User: A phenylalanine is the only aromatic side chain in a largely charged site on the HTH-type transcriptional repressor AllR. How does this 73-residue minibinder meet it?

Target sequence: MALSSFGKILTVLDLFSVSRPVINVDVICDELGLSKPTSYRYLKELVSADILQRLSGTSGDYTLGPKIAVMDYISRTTDPLVQISKPFMQEISDRTELCCLLTHLNRDYCIDVHHEVYRDETLLSYGRGCPRPVYMGSSPKVIMAHLSKQRIHDYYERFSEKLAEVDFAHDEESFIARMKKIKKQGFYFSQGELDPKVSGLSVPVKFSSKEAPLALTVLASKNRFEFVNLNKLIETLQENANQIEKRFLALSENDQLAEFNNIAIF

Starting binder: SRDARIRALLRRALRSPDESVRVTAAEYLGELGVLDGEALAELYLAAKDPRARAIYREQLEDYGPGARRVLER

Predicted structure:
């Protein structure tokens, strides 16, 4: 289905990545199939909205603009899940002396929305907001195990080759069986799945009956996990996840739904 | 903050010259889930009272292989 012209201008943003922080009109033409006049018109609009900016000292190069930074600040400081979770994650990190992550799963990627770093940030292979594979690591697997049966099926169909490549599942029946086991036990411990030197332990944070949970994760070197009491660590994560869930429930009482609908009217 | 102060006191008690104080501190920190496996392994190796040693051994069984290695000699 073809996008509207409004949708097409937004696809310019998809051209930016960590490996390509700068674009020019030729990239737009080649990858989006747009004419040069249309591409320049889109760039003009995006620059006037401060979403993009021209790279100083060059002709025809563009980077993400200052409005992106403003919107990121607003998002981080007003996100109730992040704000509620932060003090609990600080306590987890202080108590366990491990790094602590809060993770969101999109159908295409996995991102950490908050980090608490304990002493050694070099263990964090991915920065906050950096997209990472959905088929590796403890965070996405604990989230997937709490999805609907249809969503688990759709996930397997999309990623079956990758799941086989990483030796997690070689058919759907075995994948579903692993998801059921993870859901029943309420955690997932990953040893070297994403980074061979790193282990992670994740539990779900069930903030909604209708949306996928977040994952609350502690992360350390594999050597460090040789010296922990894993059952006590699981208990610590589950206790804090329960506290986050209770706080979020209090925030999202009937007023949250009515308030959300009122915002939509404006 | 009170909980952090209690944990700090118990961690200092792990270094007591009195082995009964060390055992009690290790049991409390273990119940709290904050007893470091390296510290527990060191307590096991240094224990002179067989009863204290047995308590540390039982705690170590719940830890990862790095800490449990001291049980193999």
């Amino acid at each position: 289905m073809a996008l509207s012209s409004f949708g097409k201008i937004l696809t310019v943003l998809d051209l930016f990545s960590v490996s390509r922080p700068v674009i020019n009109v030729d990239v737009i033409c080649d990858e989006l199939g747009l004419s040069k006049p249309t591409s320049y018109r889109y760039l003009k609009e995006l620059v006037s909205a401060d979403i993009l900016q021209r790279l100083s000292g060059t002709s025809g190069d563009y980077t993400l603009g200052p409005k992106i930074a403003v919107m990121d600040y607003i998002s981080r400081t007003t996100d109730p899940l992040v704000q509620i979770s932060k003090p609990f994650m600080q306590e987890i990190s202080d108590r366990t002396e491990l790094c602590c992550l809060l993770t969101h799963l999109n159908r295409d990627y996995c991102i950490d929305v908050h980090h608490e770093v304990y002493r050694d940030e070099t263990l964090l292979s991915y920065g906050r907001g950096c997209p990472r594979p959905v088929y590796m690591g403890s965070s996405p697997k604990v989230i997937m195990a709490h999805l609907s049966k249809q969503r688990i099926h759709d996930y397997y169909e999309r990623f079956s080759e990758k799941l086989a490549e990483v030796d997690f599942a070689h058919d759907e029946e075995s994948f579903i069986a692993r998801m059921k086991k993870i859901k029943k036990q309420g955690f997932y411990f990953s040893q070297g799945e994403l980074d061979p030197k790193v282990s992670g332990l994740s539990v779900p944070v069930k903030f909604s009956s209708k949306e996928a949970p977040l994952a609350l994760t502690v992360l350390a070197s594999k050597n460090r996990f040789e010296f922990v009491n894993l059952n006590k660590l699981i208990e610590t994560l589950q206790e804090n996840a329960n506290q986050i869930e209770k706080r979020f429930l209090a925030l999202s009482e009937n007023d949250q739904l009515a308030e959300f609908n009122n915002i939509a009217i404006f | 903050s009170r909980d952090a102060r209690i944990r700090a006191l118990l961690r200092r008690a792990l270094r007591s010259p009195d082995e009964s104080v060390r055992v009690t501190a290790a049991e409390y920190l273990g119940e709290l889930g904050v007893l470091d496996g390296e510290a527990l392994a060191e307590l096991y190796l240094a224990a002179k009272d067989p009863r204290a040693r047995a308590i540390y051994r039982e705690q170590l069984e719940d830890y990862g292989p790095g800490a449990r290695r001291v049980l193999e000699r």

Expert: All structures and binding outcomes here are predictions from modeled interfaces, with nothing measured. The phenylalanine is target F227, and binder E38, Y63 and A67 rest against it. Binder G37, G64, G66 and A67 make backbone hydrogen bonds with the target's E226 to V228 stretch, while binder R69 forms a salt bridge with E226. Elsewhere, binder L32 and V34 meet target R95.

User: What does D36R do in the binder loop before helix 3?

Expert: It ranks higher than the start. The aspartate has no steady partner, whereas the arginine forms a salt bridge with target E97. That pairing seems to outweigh having like charges nearby: R36 lies close to target R224, and binder R7 now approaches target R95. This mutant becomes the current lead.

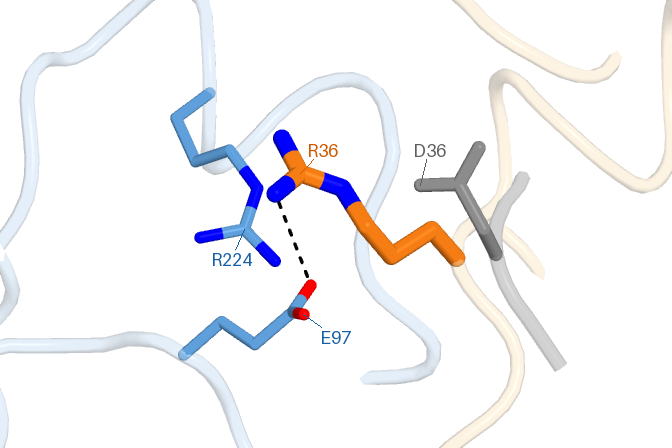
D36R beside target E97 and R224, with the old side chain gray, the new one orange and target residues blue. Only one of the repeated predictions is pictured each time, with dashes for its possible hydrogen bonds; some don't hold up in repeat predictions, and the text doesn't count them.

User: And R36F+G66N, in that loop and helix 5?

Expert: Predicted binding is much weaker, and the binder cannot be placed reliably. Phenylalanine cannot keep the salt bridge to target E97, and asparagine adds a side chain where G66 bonds to the backbone of target E226. Either could be responsible, and the lead is unchanged.

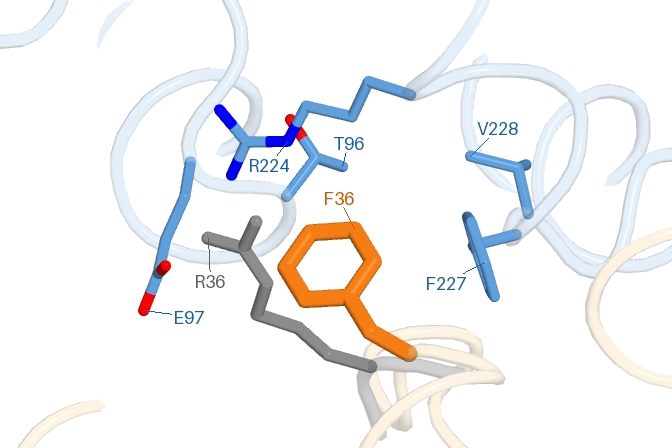
R36F with target T96, E97, R224, F227 and V228.

User: How does R7Y fare in helix 1?

Expert: It is predicted to be harmless, ranking about level with the current lead. Tyrosine gives up the arginine's salt bridge to target E91, but also removes a positive charge beside target R95 while still lying against it. These effects may cancel. Binder R11 gains contact with target E97, and binder P65 leaves E226. The replacement is not kept here.

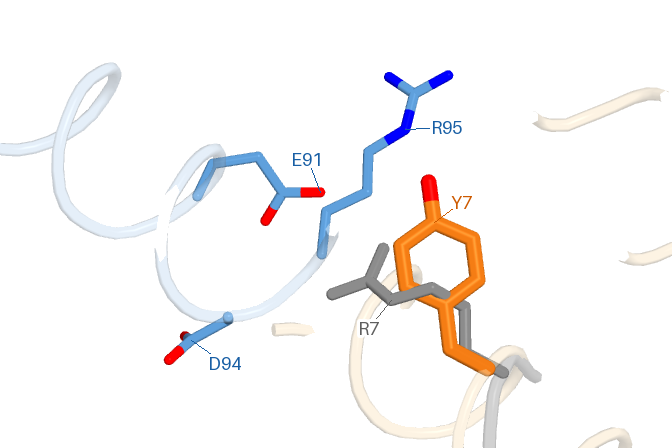
R7Y with target E91, D94 and R95.

User: What about R7A+G33K?

Expert: This mutant ranks far lower, with no trustworthy pose. Alanine removes the long side chain that reaches target E91 and R95. Loop residue G33 only grazes target K232, so a lysine there could bring like charges together. Neither explanation is isolated.

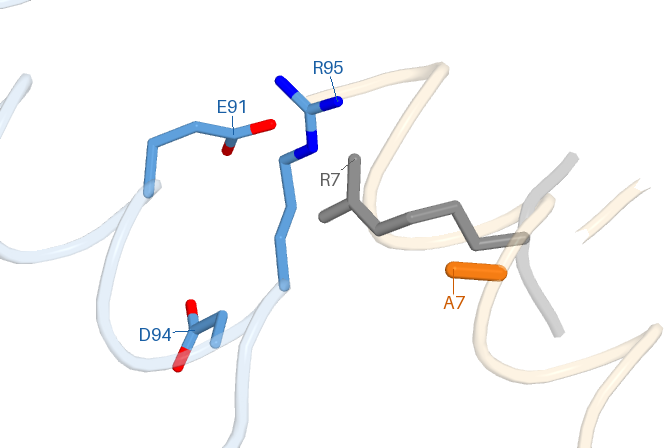
R7A with target E91, D94 and R95.

User: What happens with R36P+G66F?

Expert: Computed binding goes down sharply, and no dependable complex emerges. Proline forfeits the salt bridge with target E97 and constrains the loop, while phenylalanine may crowd the backbone contact with target E226. The same positions change together as in R36F+G66N, so their effects remain entangled.

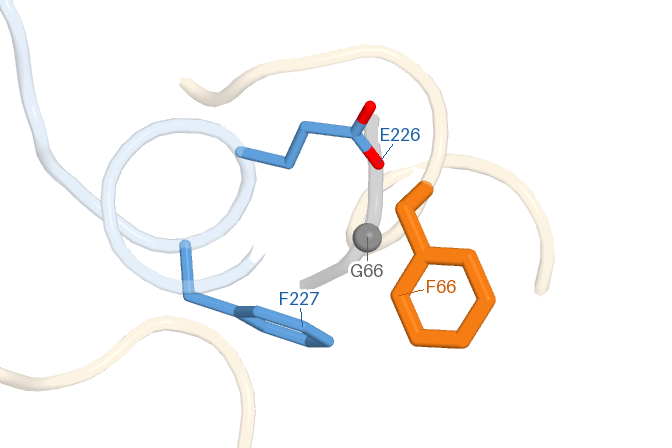
G66F with target E226 and F227.

User: And the loop replacements G33E+G64I?

Expert: They come out far behind in the prediction, leaving the binding pose uncertain. Glutamate might be expected to suit nearby target K232, but glycine allows backbone shapes that other residues resist. That may matter at either position, especially G64, which bonds to the backbone of target V228.

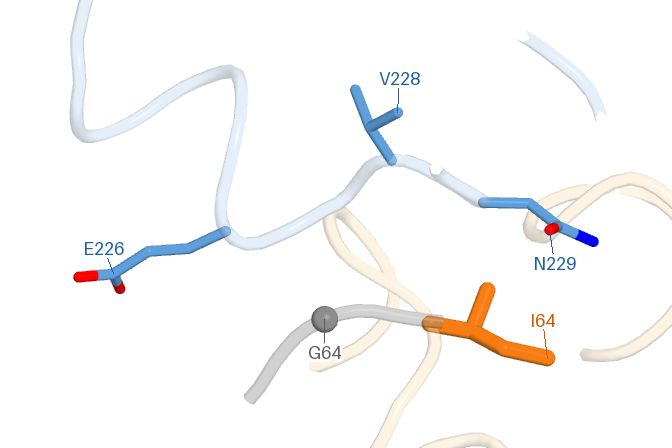
G64I laid onto the earlier design's pose, with target E226, V228 and N229.

User: Where does R36E+A67P land?

Expert: It ranks far below the current lead and has no reliable placement. Glutamate would face target E97 with the same charge. Proline lacks a backbone amide hydrogen and could disturb helix 5, where A67 bonds to target E226 and rests on F227. Both are plausible causes.

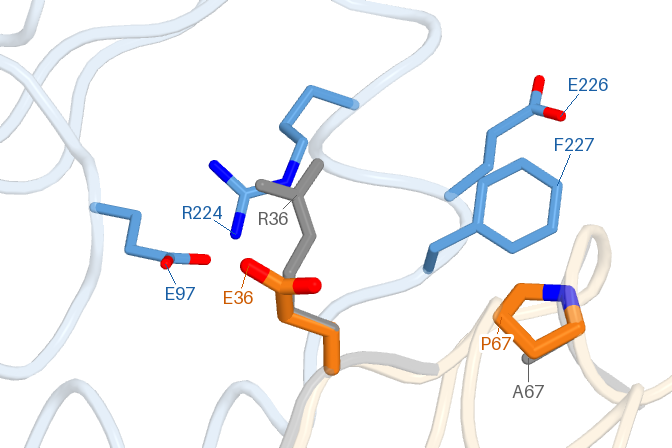
R36E+A67P laid onto the earlier design's pose, with target E97, R224, E226 and F227.

User: What does R7Y+V34S give?

Expert: Predicted binding is much stronger. In its loop, S34 keeps the valine's contact with target R95 and adds a hydrogen bond to that residue's backbone. Y7 now hydrogen bonds to target E91 and R95 and lies against both, as well as D94. Binder R11 also bonds to the D94 backbone and forms a salt bridge with E97.

Since R7Y alone changes little, the serine appears necessary for the gain, perhaps by letting helix 1 settle against the target. Whether it would help without the tyrosine is untested. Both join R36 in the current lead.

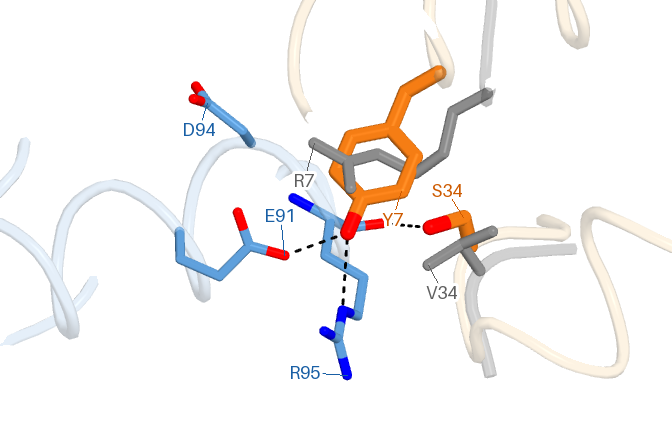
R7Y+V34S with target E91, D94 and R95.

User: How about D3A+Y63S?

Expert: The pair comes out behind in the prediction. Alanine removes a negative charge near target E91 but hardly reaches it. In the loop before helix 5, serine trades the tyrosine's packing against target V228 and N229 for a backbone bond to V228, and binder A67 loses its bond to E226. The missing ring may be the cost, though the replacements are not separated.

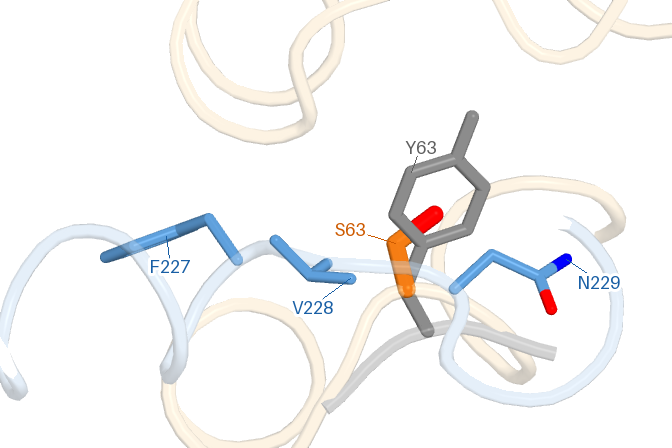
Y63S with target F227, V228 and N229.

User: What does R36N do by itself?

Expert: Computed binding goes down. The shorter, neutral asparagine only brushes target E97, R224 and F227. The salt bridge to E97 disappears, as does one the lead has between binder E38 and target R224. Together with D36R, this suggests that position 36 benefits from reach and positive charge, so arginine stays.

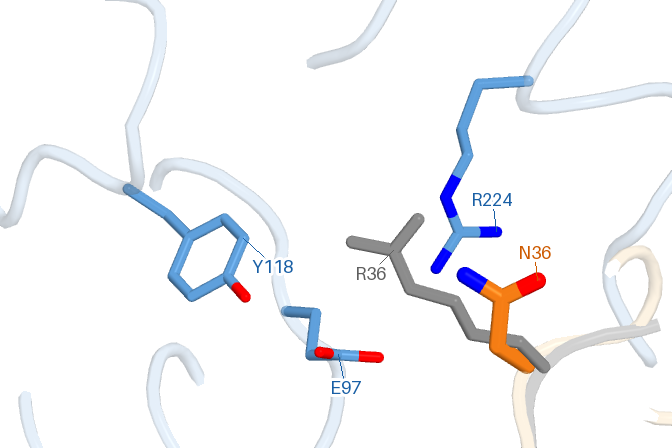
R36N with target E97, Y118 and R224.

User: And R11L+A67M, in helices 1 and 5?

Expert: These are predicted to be very harmful together, and the complex is no longer modeled with confidence. Leucine cannot reproduce the arginine's hydrogen bonds to the backbone of target D94 and R95, or its salt bridge with E97. Methionine may be too large beside target F227. Their shares of the loss are unknown.

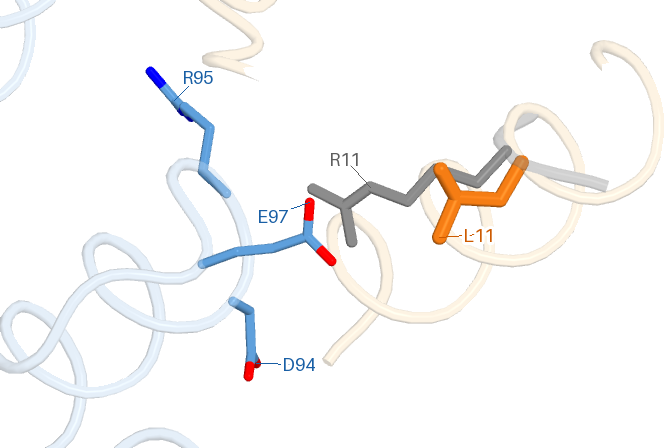
R11L laid onto the earlier design's pose, with target D94, R95 and E97.

User: What comes of Y7N+E38L?

Expert: It ranks much lower. Asparagine scarcely reaches target R95 and loses the tyrosine's hydrogen bonds. Leucine in helix 3 still rests on target F227 but cannot pair with R224. Binder S34 loses its hold on R95 and binder E31 its bond to K232, while binder L35 meets target T96, K232 and L233. The interface seems to shift, without the new packing making up for the lost polar contacts.

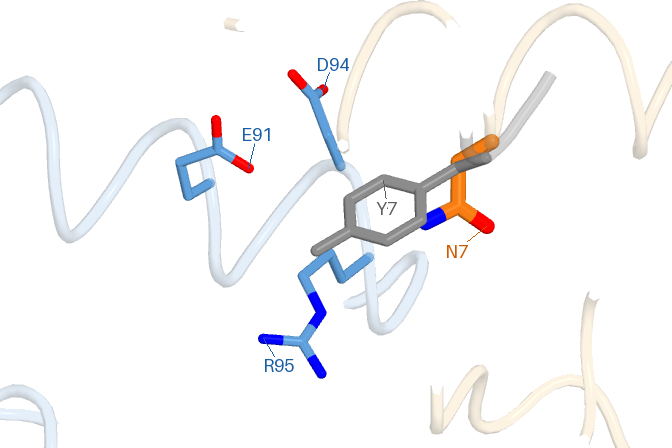
Y7N with target E91, D94 and R95.

User: What is the effect of G37S, at the start of helix 3?

Expert: Predicted binding is far weaker. Glycine makes a backbone-to-backbone hydrogen bond with target F227. Serine still bonds to the F227 backbone and adds packing, but the salt bridges from binder R11 to target E97 and from binder E38 to target R224 vanish. Even a small side chain may push the neighboring contacts out of alignment.

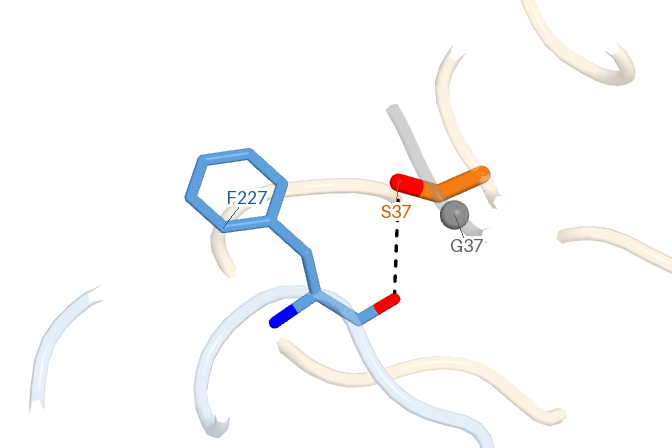
G37S with target F227.

User: And A67I?

Expert: Computed binding drops steeply. Isoleucine touches target F227 as alanine does, but the backbone bond to target E226 is lost, and binder P65 meeting E226 does not compensate. A hydrophobic side chain suits an aromatic neighbor in principle, yet this one probably holds the backbones too far apart.

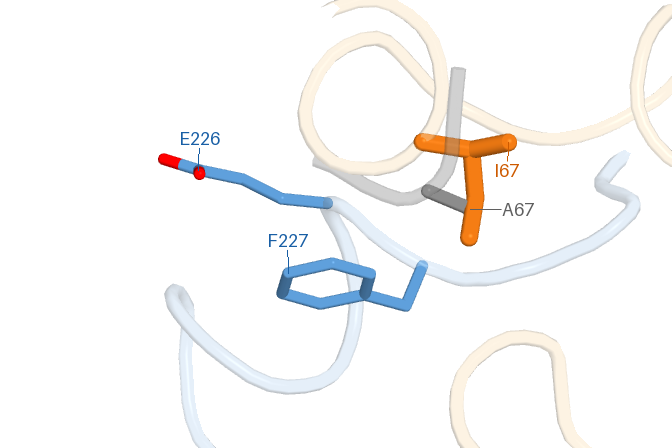
A67I with target E226 and F227.

User: How does S34D compare?

Expert: It falls far behind in the prediction. Although aspartate might seem a good partner for target R95, the serine's bond is to the backbone, probably to a carbonyl that aspartate cannot donate a hydrogen to. D34 leaves R95 and only skims target N229. Binder Y7 loses E91 and D94, while binder Y63 and V70 meet target F227, suggesting that the binder tilts away from the R95 side.

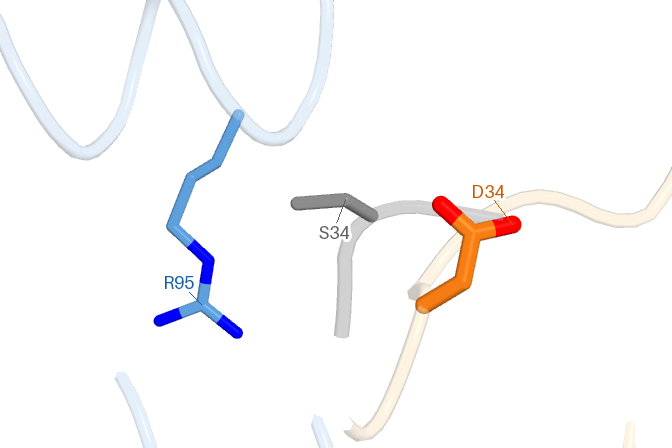
S34D with target R95.

User: What about Y7F+A67L?

Expert: This combination ranks far lower. F7 retains only packing against target R95. L67 touches target F227 but loses the backbone bond to E226. The backbone bonds of binder G64 and G66 go too, along with the salt bridge from binder E38 to target R224. The resemblance to A67I suggests crowding, though the missing tyrosine hydroxyl may contribute.

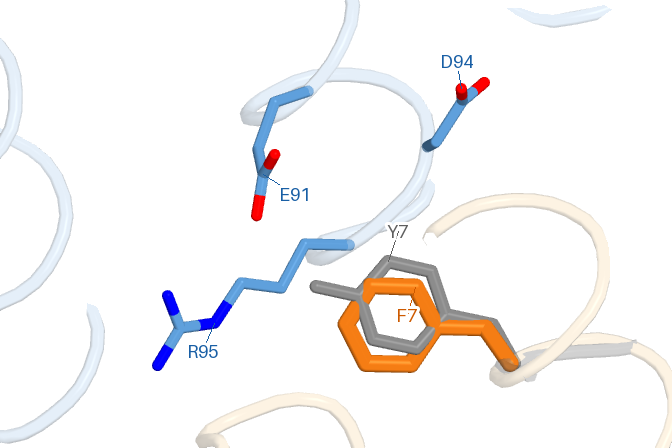
Y7F with target E91, D94 and R95.

User: What does D3E do in helix 1?

Expert: It is predicted to be helpful. Aspartate holds its negative charge close to target E91, whereas glutamate packs against that residue. The extra methylene may provide contact while letting the charge point away. E3 is carried into the current lead.

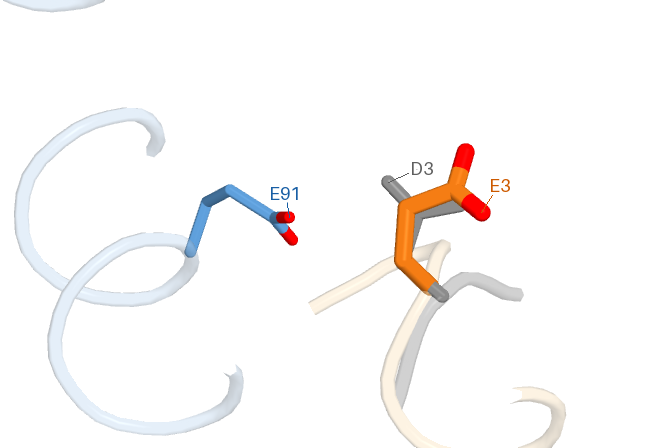
D3E with target E91.

User: And Y7F alone?

Expert: Predicted binding is weaker. The ring still lies against target D94 and R95, but the hydrogen bonds to E91 and R95 are gone. Binder S1 also loses contact with E91 and its backbone bond to D94, although binder L32 gains a bond to R95. Only the hydroxyl is removed, so it appears to help position the binder's N-terminal end. Tyrosine stays.

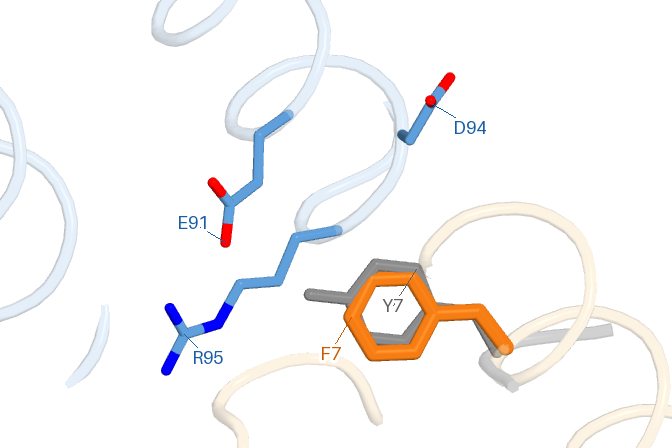
Y7F with target E91, D94 and R95.

User: Which design is best overall, and what does this target want from a binder?

Expert: The best carries D3E+R7Y+V34S+D36R. It ranks far higher than the start, and its interface is predicted with confidence.

Final binder: SREARIYALLRRALRSPDESVRVTAAEYLGELGSLRGEALAELYLAAKDPRARAIYREQLEDYGPGARRVLER

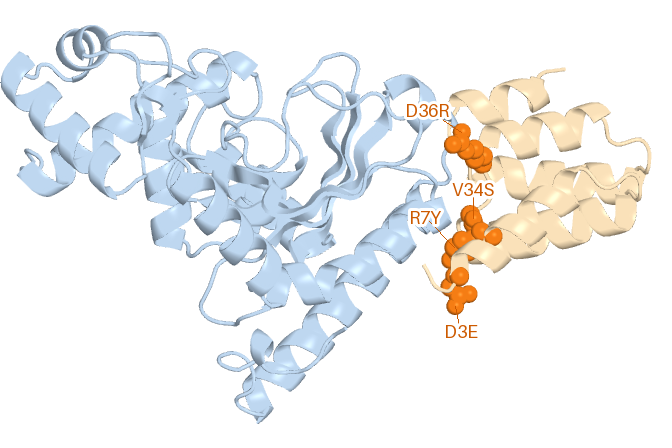
The whole final complex, with the target pale blue, the binder pale orange and side chains that differ from the start as orange spheres.

Around target E91 to E97, the predictions favor well-placed polar groups. These are a tyrosine at binder position 7 for E91 and R95, a small hydrogen-bond donor such as serine at 34 for the R95 backbone, and a long, positive arginine at 36 for E97. Glutamate is preferred to aspartate at 3. Binder R11 also pairs with E97, and binder E38 and R69 with target R224 and E226, though none is tested alone.

Around target F227, the predictions favor close backbone contact, with glycine at binder position 37 and alanine at 67. Binder G64, G66 and Y63 look worth keeping, on the weaker evidence of paired replacements. The changes to avoid are added bulk at 37 or 67, aspartate at 34, shortening and neutralizing R36, and removing the hydroxyl of Y7.